Student: The target is beta-hydroxyacyl-ACP dehydratase from Pseudoalteromonas.

Target sequence: MNFESFKFLQRIDVSDRQTKQLKSVIEIPNQSPILDEHFPGFAIVPGVLLIEMMAQSAGNLVLYKSDFSHMAILAAVSHSKFVNYVVPGDKLTCEVELLSFSRGFALCEAQIFKDNNMVASAELRMKVVDFFNEQVKSAVVSNFKAIANTLQPAL

Starting binder: GEKSFEFFISDNITKEEIKEIIKAFYKGEGDVKLLFDTDDKKTGSEYLFEILRAALEMSPEELKELLKN

Backbone model:
Amino acid sequence: MNFESFKFLQRIDVSDRQTKQLKSVIEIPNQSPILDEHFPGFAIVPGVLLIEMMAQSAGNLVLYKSDFSHMAILAAVSHSKFVNYVVPGDKLTCEVELLSFSRGFALCEAQIFKDNNMVASAELRMKVVDFFNEQVKSAVVSNFKAIANTLQPAL
Amino acid sequence: GEKSFEFFISDNITKEEIKEIIKAFYKGEGDVKLLFDTDDKKTGSEYLFEILRAALEMSPEELKELLKN
């Protein structure tokens, strides 16, 4: 089983380019043969994947804040905590807050919730970079637009 | 008061270092810090997927033994 087939972010909510916050909705598949096969009796979503979900959410916030002029890559994780297990079939929300955005870096705080109970948190340092090429830019921007729920600007 | 774990993750990461990262995340004990050696070609996410792929290459017996301690 190829875990790249997981679609982590199902929807993201962001209001405008001045916002410092983004919320994403994540659905863990009901069946995860990869977890069942490699971790029998241990069907728990690895903390590494929870970090990736937080990083993808933070990356979308940076993408939106930059008016799609730059992207972000994960450079560091700190203060990560895993409070409760996440299992196949769980529905999660991830909340990201932009703490600082300068000198080519975005510092973000991220938290993942299940049924309003925090299951994980981390501080993420995102490196703000140019898009690697036009194909990457097109893919990243198209994905954002496909899952984003943005408020219509006031006229 | 929590245990603290700090890992520098680069292309030179060893299988033993990967095992320690897997153990730290699966046991859920303490504050874990990851620093990624990134450049124009490599991202922290790419390292995370390499770590996960390495875990998937371990047999269930190897993984069970790793998490036992």

All structures and binding effects here are computed, not measured, and may be mistaken.

Student: Would the Leu34→Phe + Ser45→Lys + Leu52→Phe variant hurt the binder's grip?

Tutor: Leu34 pairs backbones with target Val77, Ser45 hydrogen-bonds to target Glu52, and Leu52 rests against target Phe3, Pro46 and Leu49. Yes, predicted binding weakens. The variant has no reliable placement, so I cannot describe new contacts or blame one swap. The starting binder remains our template.

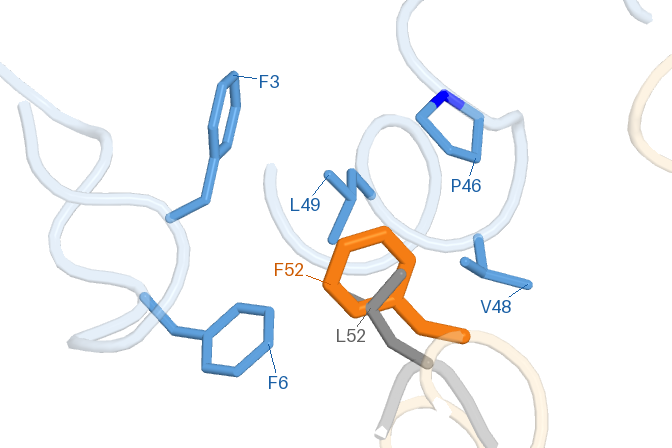
Binder Leu52→Phe near target Phe3, Pro46 and Leu49, with the old side chain gray, the new one orange and target residues blue. Throughout, dashed lines are the polar contacts of just the one model drawn; the text follows the consensus of the predictions, so the two can differ.

Student: What does Phe36→His do to affinity?

Tutor: Phe36, on a binder strand, covers target Leu74, Ala75 and Ala76 and pairs backbones with Ala75. The swap reduces predicted affinity and leaves the binding position uncertain. Histidine's smaller, polar ring probably suits this nonpolar patch less well.

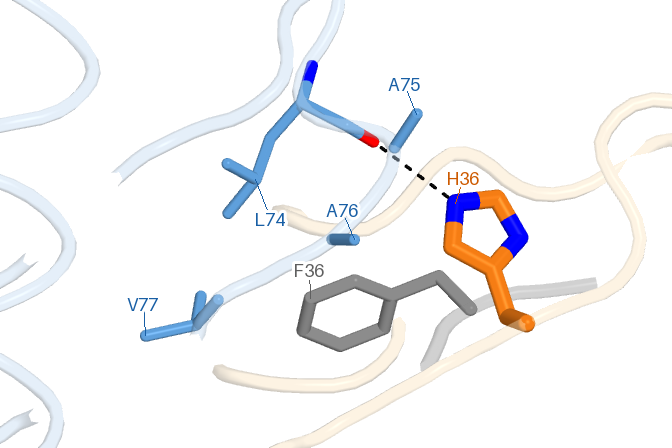
Phe36→His beside target Leu74, Ala75, Ala76 and Val77.

Student: Would Thr38→Leu + Leu56→Gln + Leu63→Phe bind any differently from the template?

Tutor: On the target, Thr38 touches Ala75, Leu56 meets Phe3, Ile34 and His38, and Leu63 touches Phe39. Yes, it should bind more strongly, and it becomes the template. Leu38 adds target Ile73 and Lys127, Gln56 hydrogen-bonds to the backbone of target Pro33 and Ile34, and Phe63 adds target His38. Any of these could contribute.

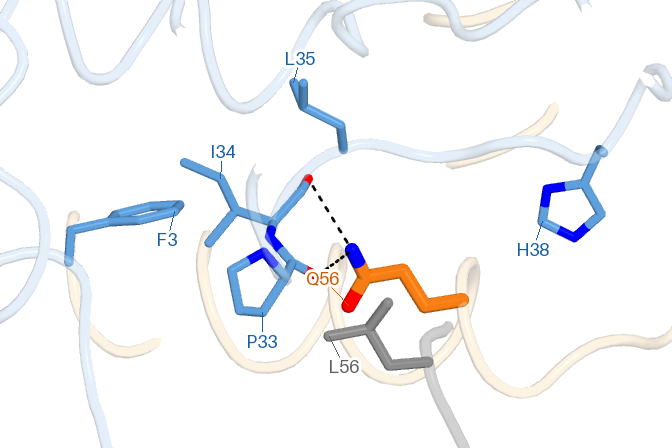
Leu56→Gln near target Pro33, Ile34 and His38.

Student: Would you expect Leu34→Val + Gly44→Glu + Ala55→Leu to help engagement?

Tutor: Leu34 lies against target Val77, while Gly44 and Ala55 use their backbones to bond to target Leu74 and His38. No, it should hinder engagement. Val34 keeps its backbone pairing but loses the packing, Leu55 touches target Pro46, and Glu44 approaches target Glu52. Charge repulsion and lost packing are both plausible causes.

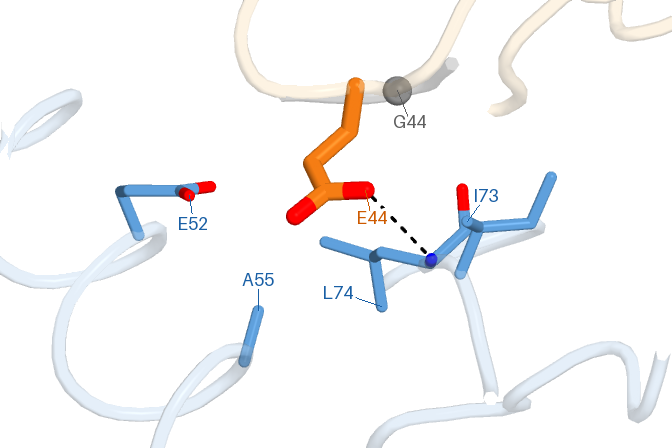
Gly44→Glu near target Glu52, Ile73 and Leu74.

Student: Would Gly44→Asp + Phe63→Tyr loosen the grip?

Tutor: Gly44, in the binder's second helix, pairs with the backbone of target Leu74, and Phe63 contacts target His38 and Phe39. Yes, predicted binding is much weaker. Tyr63 keeps both partners, while Asp44 puts a negative charge near target Glu52. Repulsion fits both acidic swaps at 44, though neither comes alone.

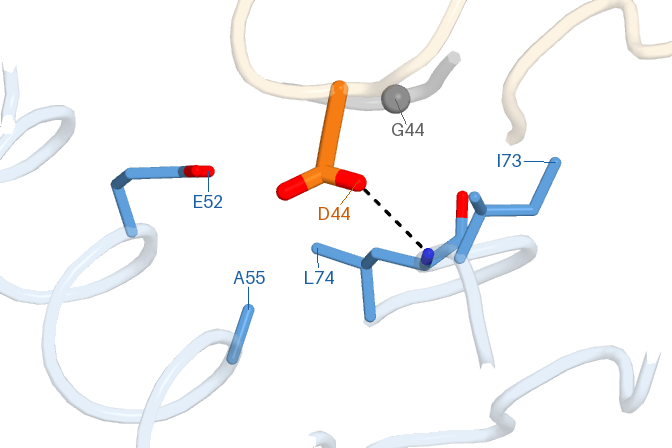
Gly44→Asp near target Glu52, Ile73 and Leu74.

Student: How does Leu38→Lys affect affinity?

Tutor: Leu38 reaches from a loop to target Ile73, Ala75 and Lys127. Computed affinity falls. Lys38 makes no lasting contact, probably because a positive charge is poorly suited to a nonpolar patch bordered by another lysine.

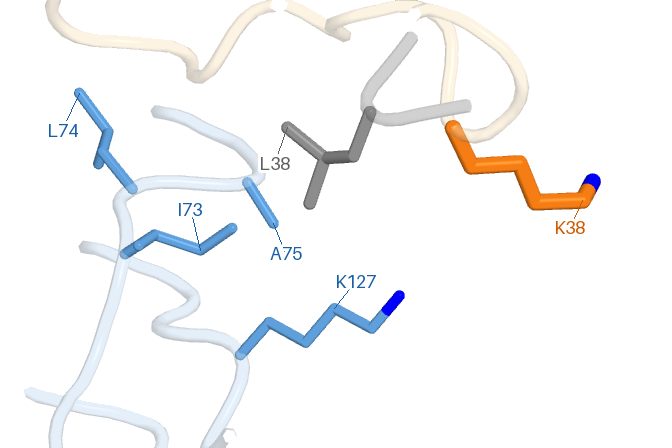
Leu38→Lys beside target Ile73, Ala75 and Lys127.

Student: Would Phe36→Glu + Ile51→Pro change how the binder holds on?

Tutor: Phe36 covers the target strand from Leu74 to Ala76, and Ile51 grazes target Val48. Yes, it is predicted to bind far more weakly, with no dependable docked arrangement. Glutamate would bring charge to a nonpolar surface, and proline could disrupt the binder's second helix. Either might be responsible.

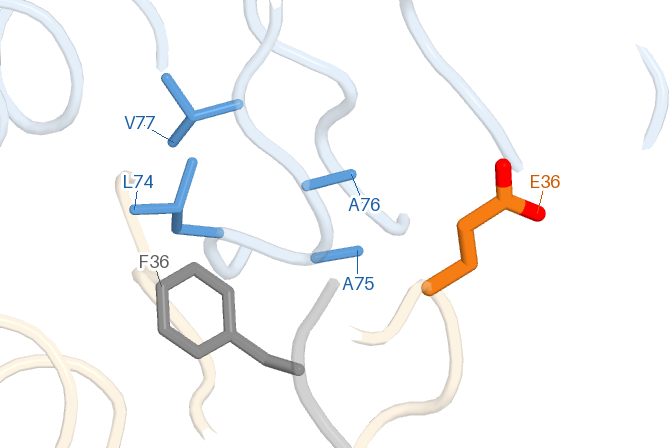
Phe36→Glu, overlaid on the template's pose, beside target Leu74, Ala75 and Ala76.

Student: Should Ile51→Leu + Ser59→Glu + Phe63→Ala help engagement?

Tutor: Ile51 and Ser59 only brush target Val48 and His38, respectively, while Phe63 leans on target His38 and Phe39. No, engagement is expected to suffer. Leu51 settles against Val48, but Glu59 finds no steady partner and Ala63 retains only Phe39. Losing the ring may be the cost, although the swaps cannot be separated.

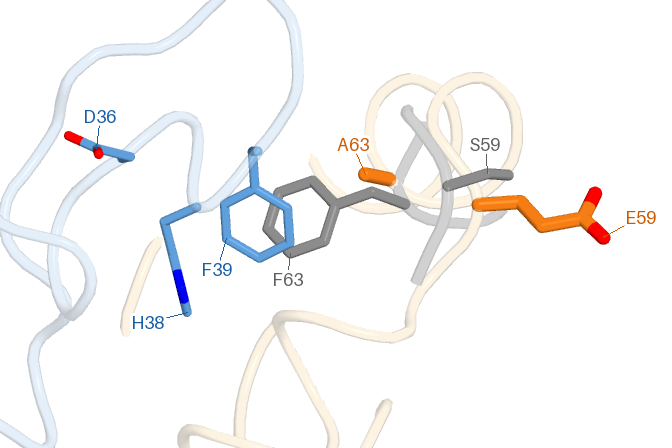
Phe63→Ala and Ser59→Glu near target Asp36, His38 and Phe39.

Student: Would Leu52→His hurt the grip?

Tutor: Leu52, in the second helix, now sits among target Ile34, Pro46, Val48 and Leu49. No, predicted binding improves greatly, making this the template. His52 keeps all but Val48 and hydrogen-bonds to the backbone of target Pro33. Its ring seems to offer both packing surface and a polar partner for the backbone bordering this greasy site.

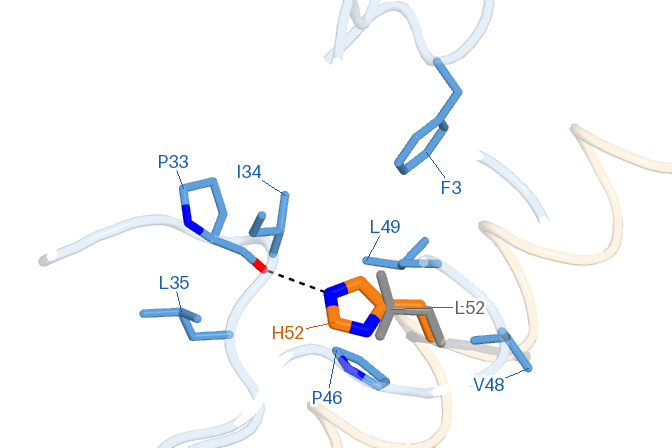
Leu52→His among target Pro33, Ile34, Pro46 and Leu49.

Student: What does Phe63→Gln do to affinity?

Tutor: Phe63, in the third helix, lies against target His38 and Phe39. Predicted affinity drops sharply. Gln63 still touches both and even hydrogen-bonds to the backbone of target Glu37 and His38, though binder Tyr26 loses its bond to target Tyr85. Those new bonds apparently cannot replace a nonpolar ring among aromatic neighbors.

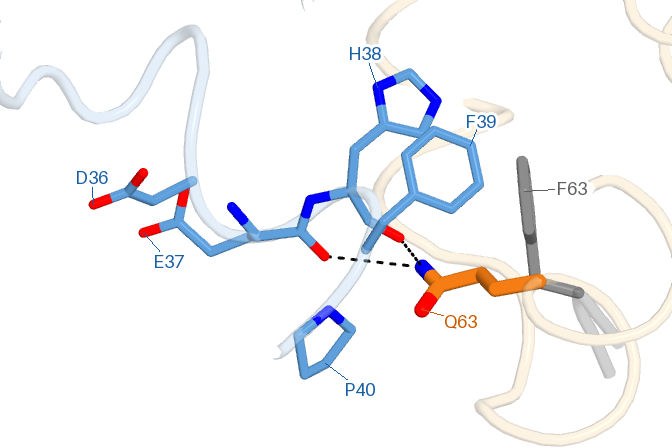
Phe63→Gln beside target Glu37, His38 and Phe39.

Student: Would Ile51→Leu + Pro60→Ala + Phe63→Trp bind differently?

Tutor: Ile51 and Pro60 lightly touch target Val48 and His38, respectively, and Phe63 meets target His38 and Phe39. Yes, far more weakly in the prediction. Ala60 reaches target Pro40, but Leu51 has no stable contact and Trp63 keeps only Phe39. The larger ring may fit poorly, though the other swaps could matter too.

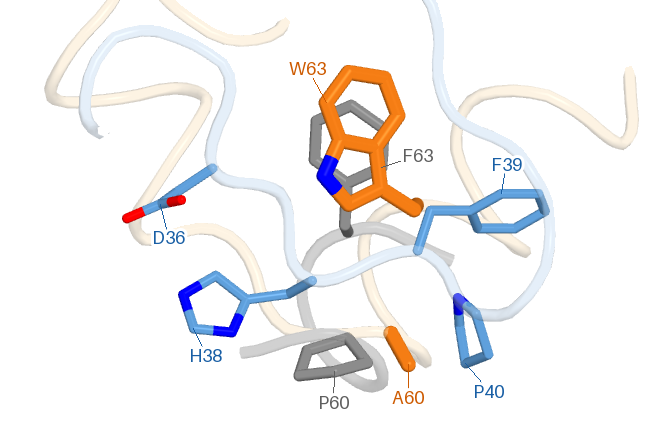
Phe63→Trp and Pro60→Ala near target His38, Phe39 and Pro40.

Student: Would you expect Asp31→Lys + Pro60→Trp to help?

Tutor: Asp31 hydrogen-bonds to target His79 and Ser80, while Pro60 skims target His38. No, it should hinder engagement severely. Lys31 hardly reaches those partners, and Trp60 lies against target Phe39 and Pro40. Positive charge near target Lys81 or extra bulk at 60 might explain it.

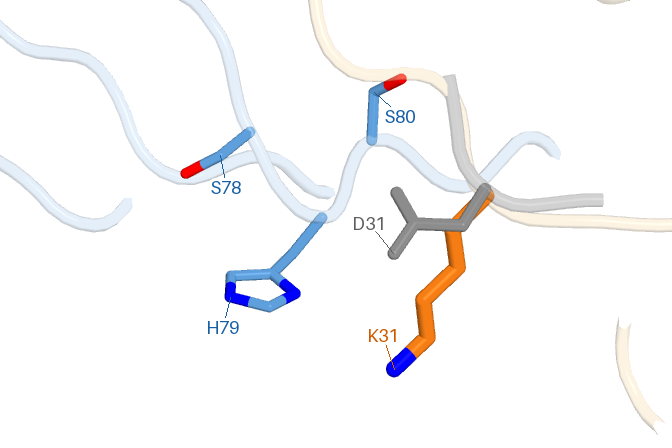
Asp31→Lys beside target Ser78, His79 and Ser80.

Student: Would Phe25→Met + Glu50→Arg weaken the grip?

Tutor: Phe25, in the first helix, nestles against target Gly47, Val48, Ile51 and Phe82, while Glu50 has no regular target partner. No, modelled binding improves, and this becomes the template. Met25 touches the same residues and Arg50 still has no partner, so their contacts do not explain the gain. Elsewhere, binder Glu2 and Asp31 now form salt bridges with target Lys81.

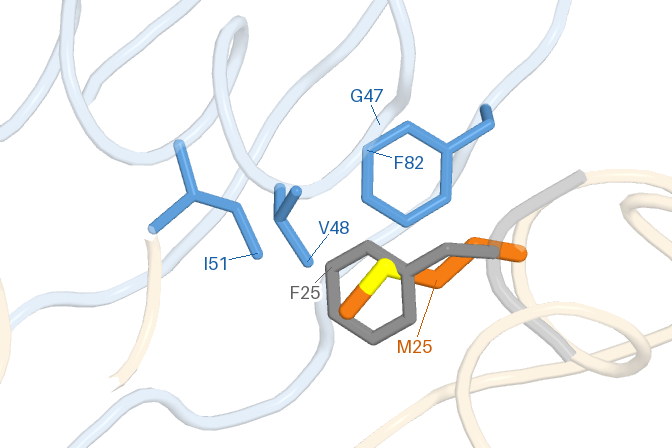
Phe25→Met among target Gly47, Val48, Ile51 and Phe82.

Student: What happens to affinity with Asp31→Ala + Ser45→Arg?

Tutor: Asp31 bonds to target His79 and Lys81, and Ser45 hydrogen-bonds to target Glu52. Predicted affinity falls steeply. Ala31 touches both partners without polar bonds, while Arg45 forms a salt bridge with Glu52. Binder Met25 and Tyr26 also lose contacts, so arginine's bulk may disturb the fit, but this pair alone cannot show that.

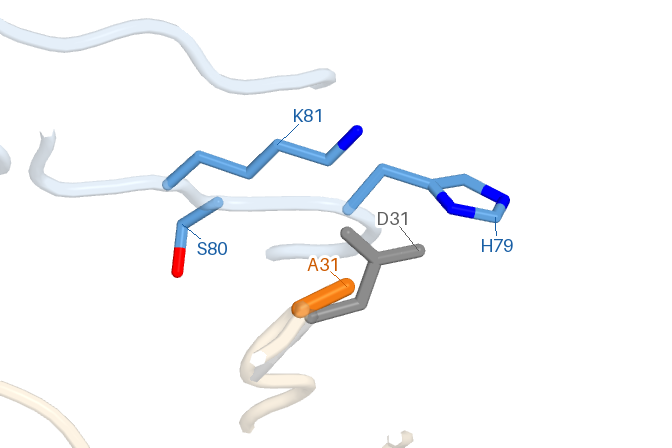
Asp31→Ala beside target His79, Ser80 and Lys81.

Student: Would Lys33→Tyr + His52→Asn + Met58→Ser bind differently from the template?

Tutor: On the target, Lys33 grazes Val77 and Ser78, His52 contacts Phe3, Ile34, Pro46 and Leu49 while bonding to Pro33, and Met58's backbone bonds to His38. Yes, it should bind much more weakly. Tyr33 gains a hydrogen bond to target His79, but Asn52 keeps only Leu49 and Ser58 loses contact. Polarity without the ring may be insufficient at 52, though the other swaps cloud that inference.

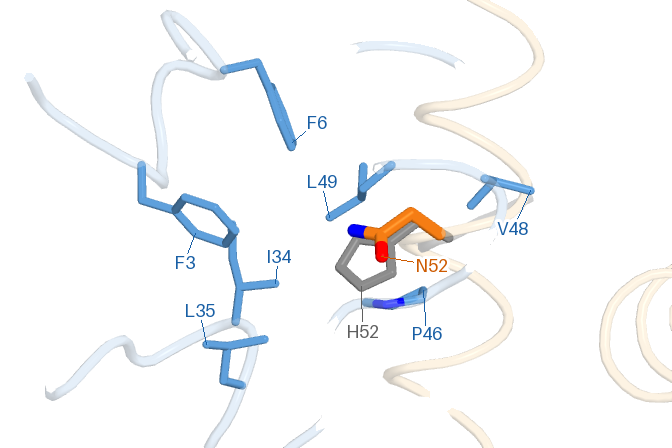
His52→Asn near target Phe3, Ile34, Pro46 and Leu49.

Student: Would Asp31→Ala alone help engagement?

Tutor: Asp31 has its hydrogen bond to target His79 and salt bridge with target Lys81. No, predicted engagement is about the same, and the template stays. Ala31 merely rests against His79, so those polar bonds seem dispensable. That points to Ser45→Arg, alone or in combination, as the problem in the earlier pair.

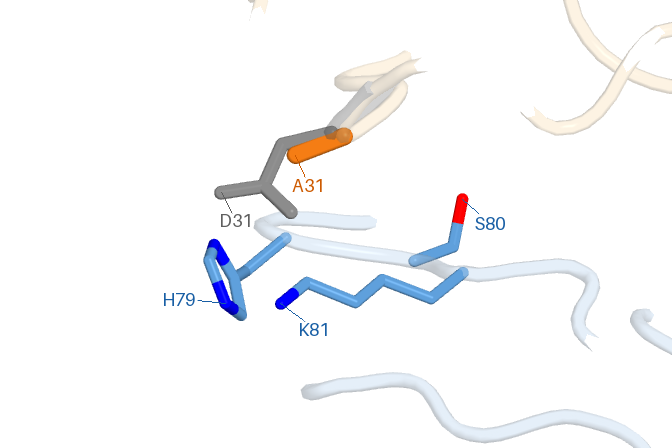
Asp31→Ala alone, beside target His79, Ser80 and Lys81.

Student: Which design comes out best?

Tutor: The one carrying Phe25→Met + Thr38→Leu + Glu50→Arg + Leu52→His + Leu56→Gln + Leu63→Phe. It is predicted to bind far better than the starting binder, with a confidently modelled interface.

Final binder: GEKSFEFFISDNITKEEIKEIIKAMYKGEGDVKLLFDLDDKKTGSEYLFRIHRAAQEMSPEEFKELLKN

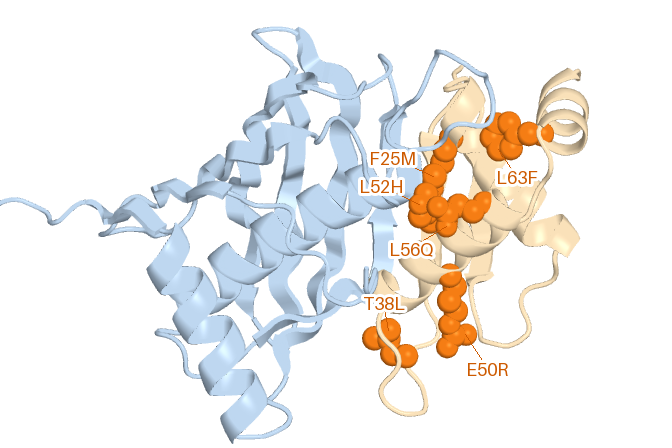
The final complex, with the target pale blue, the binder pale orange and side chains that differ from the start as orange spheres.

Student: What does this target want from a binder?

Tutor: The predictions favor a binder strand whose Val32, Leu34 and Phe36 pair backbones with target Ser80, Val77 and Ala75, with nonpolar side chains at 36 and 38. Binder Met25, Leu48 and Phe49 cover the target helix around Val48 to Glu52. The clearest gain is histidine at binder position 52, combining packing with a bond to the target's backbone. At 63, phenylalanine against target His38 and Phe39 fares best, while binder Asp31 can give way to alanine.

The predictions disfavor histidine at 36, lysine at 38 and glutamine at 63. Less certainly, because those swaps come in groups, they argue against acids at 44 and long basic side chains at 45, both near target Glu52. An added hydrogen bond or salt bridge does not ensure better predicted binding, especially if packing suffers.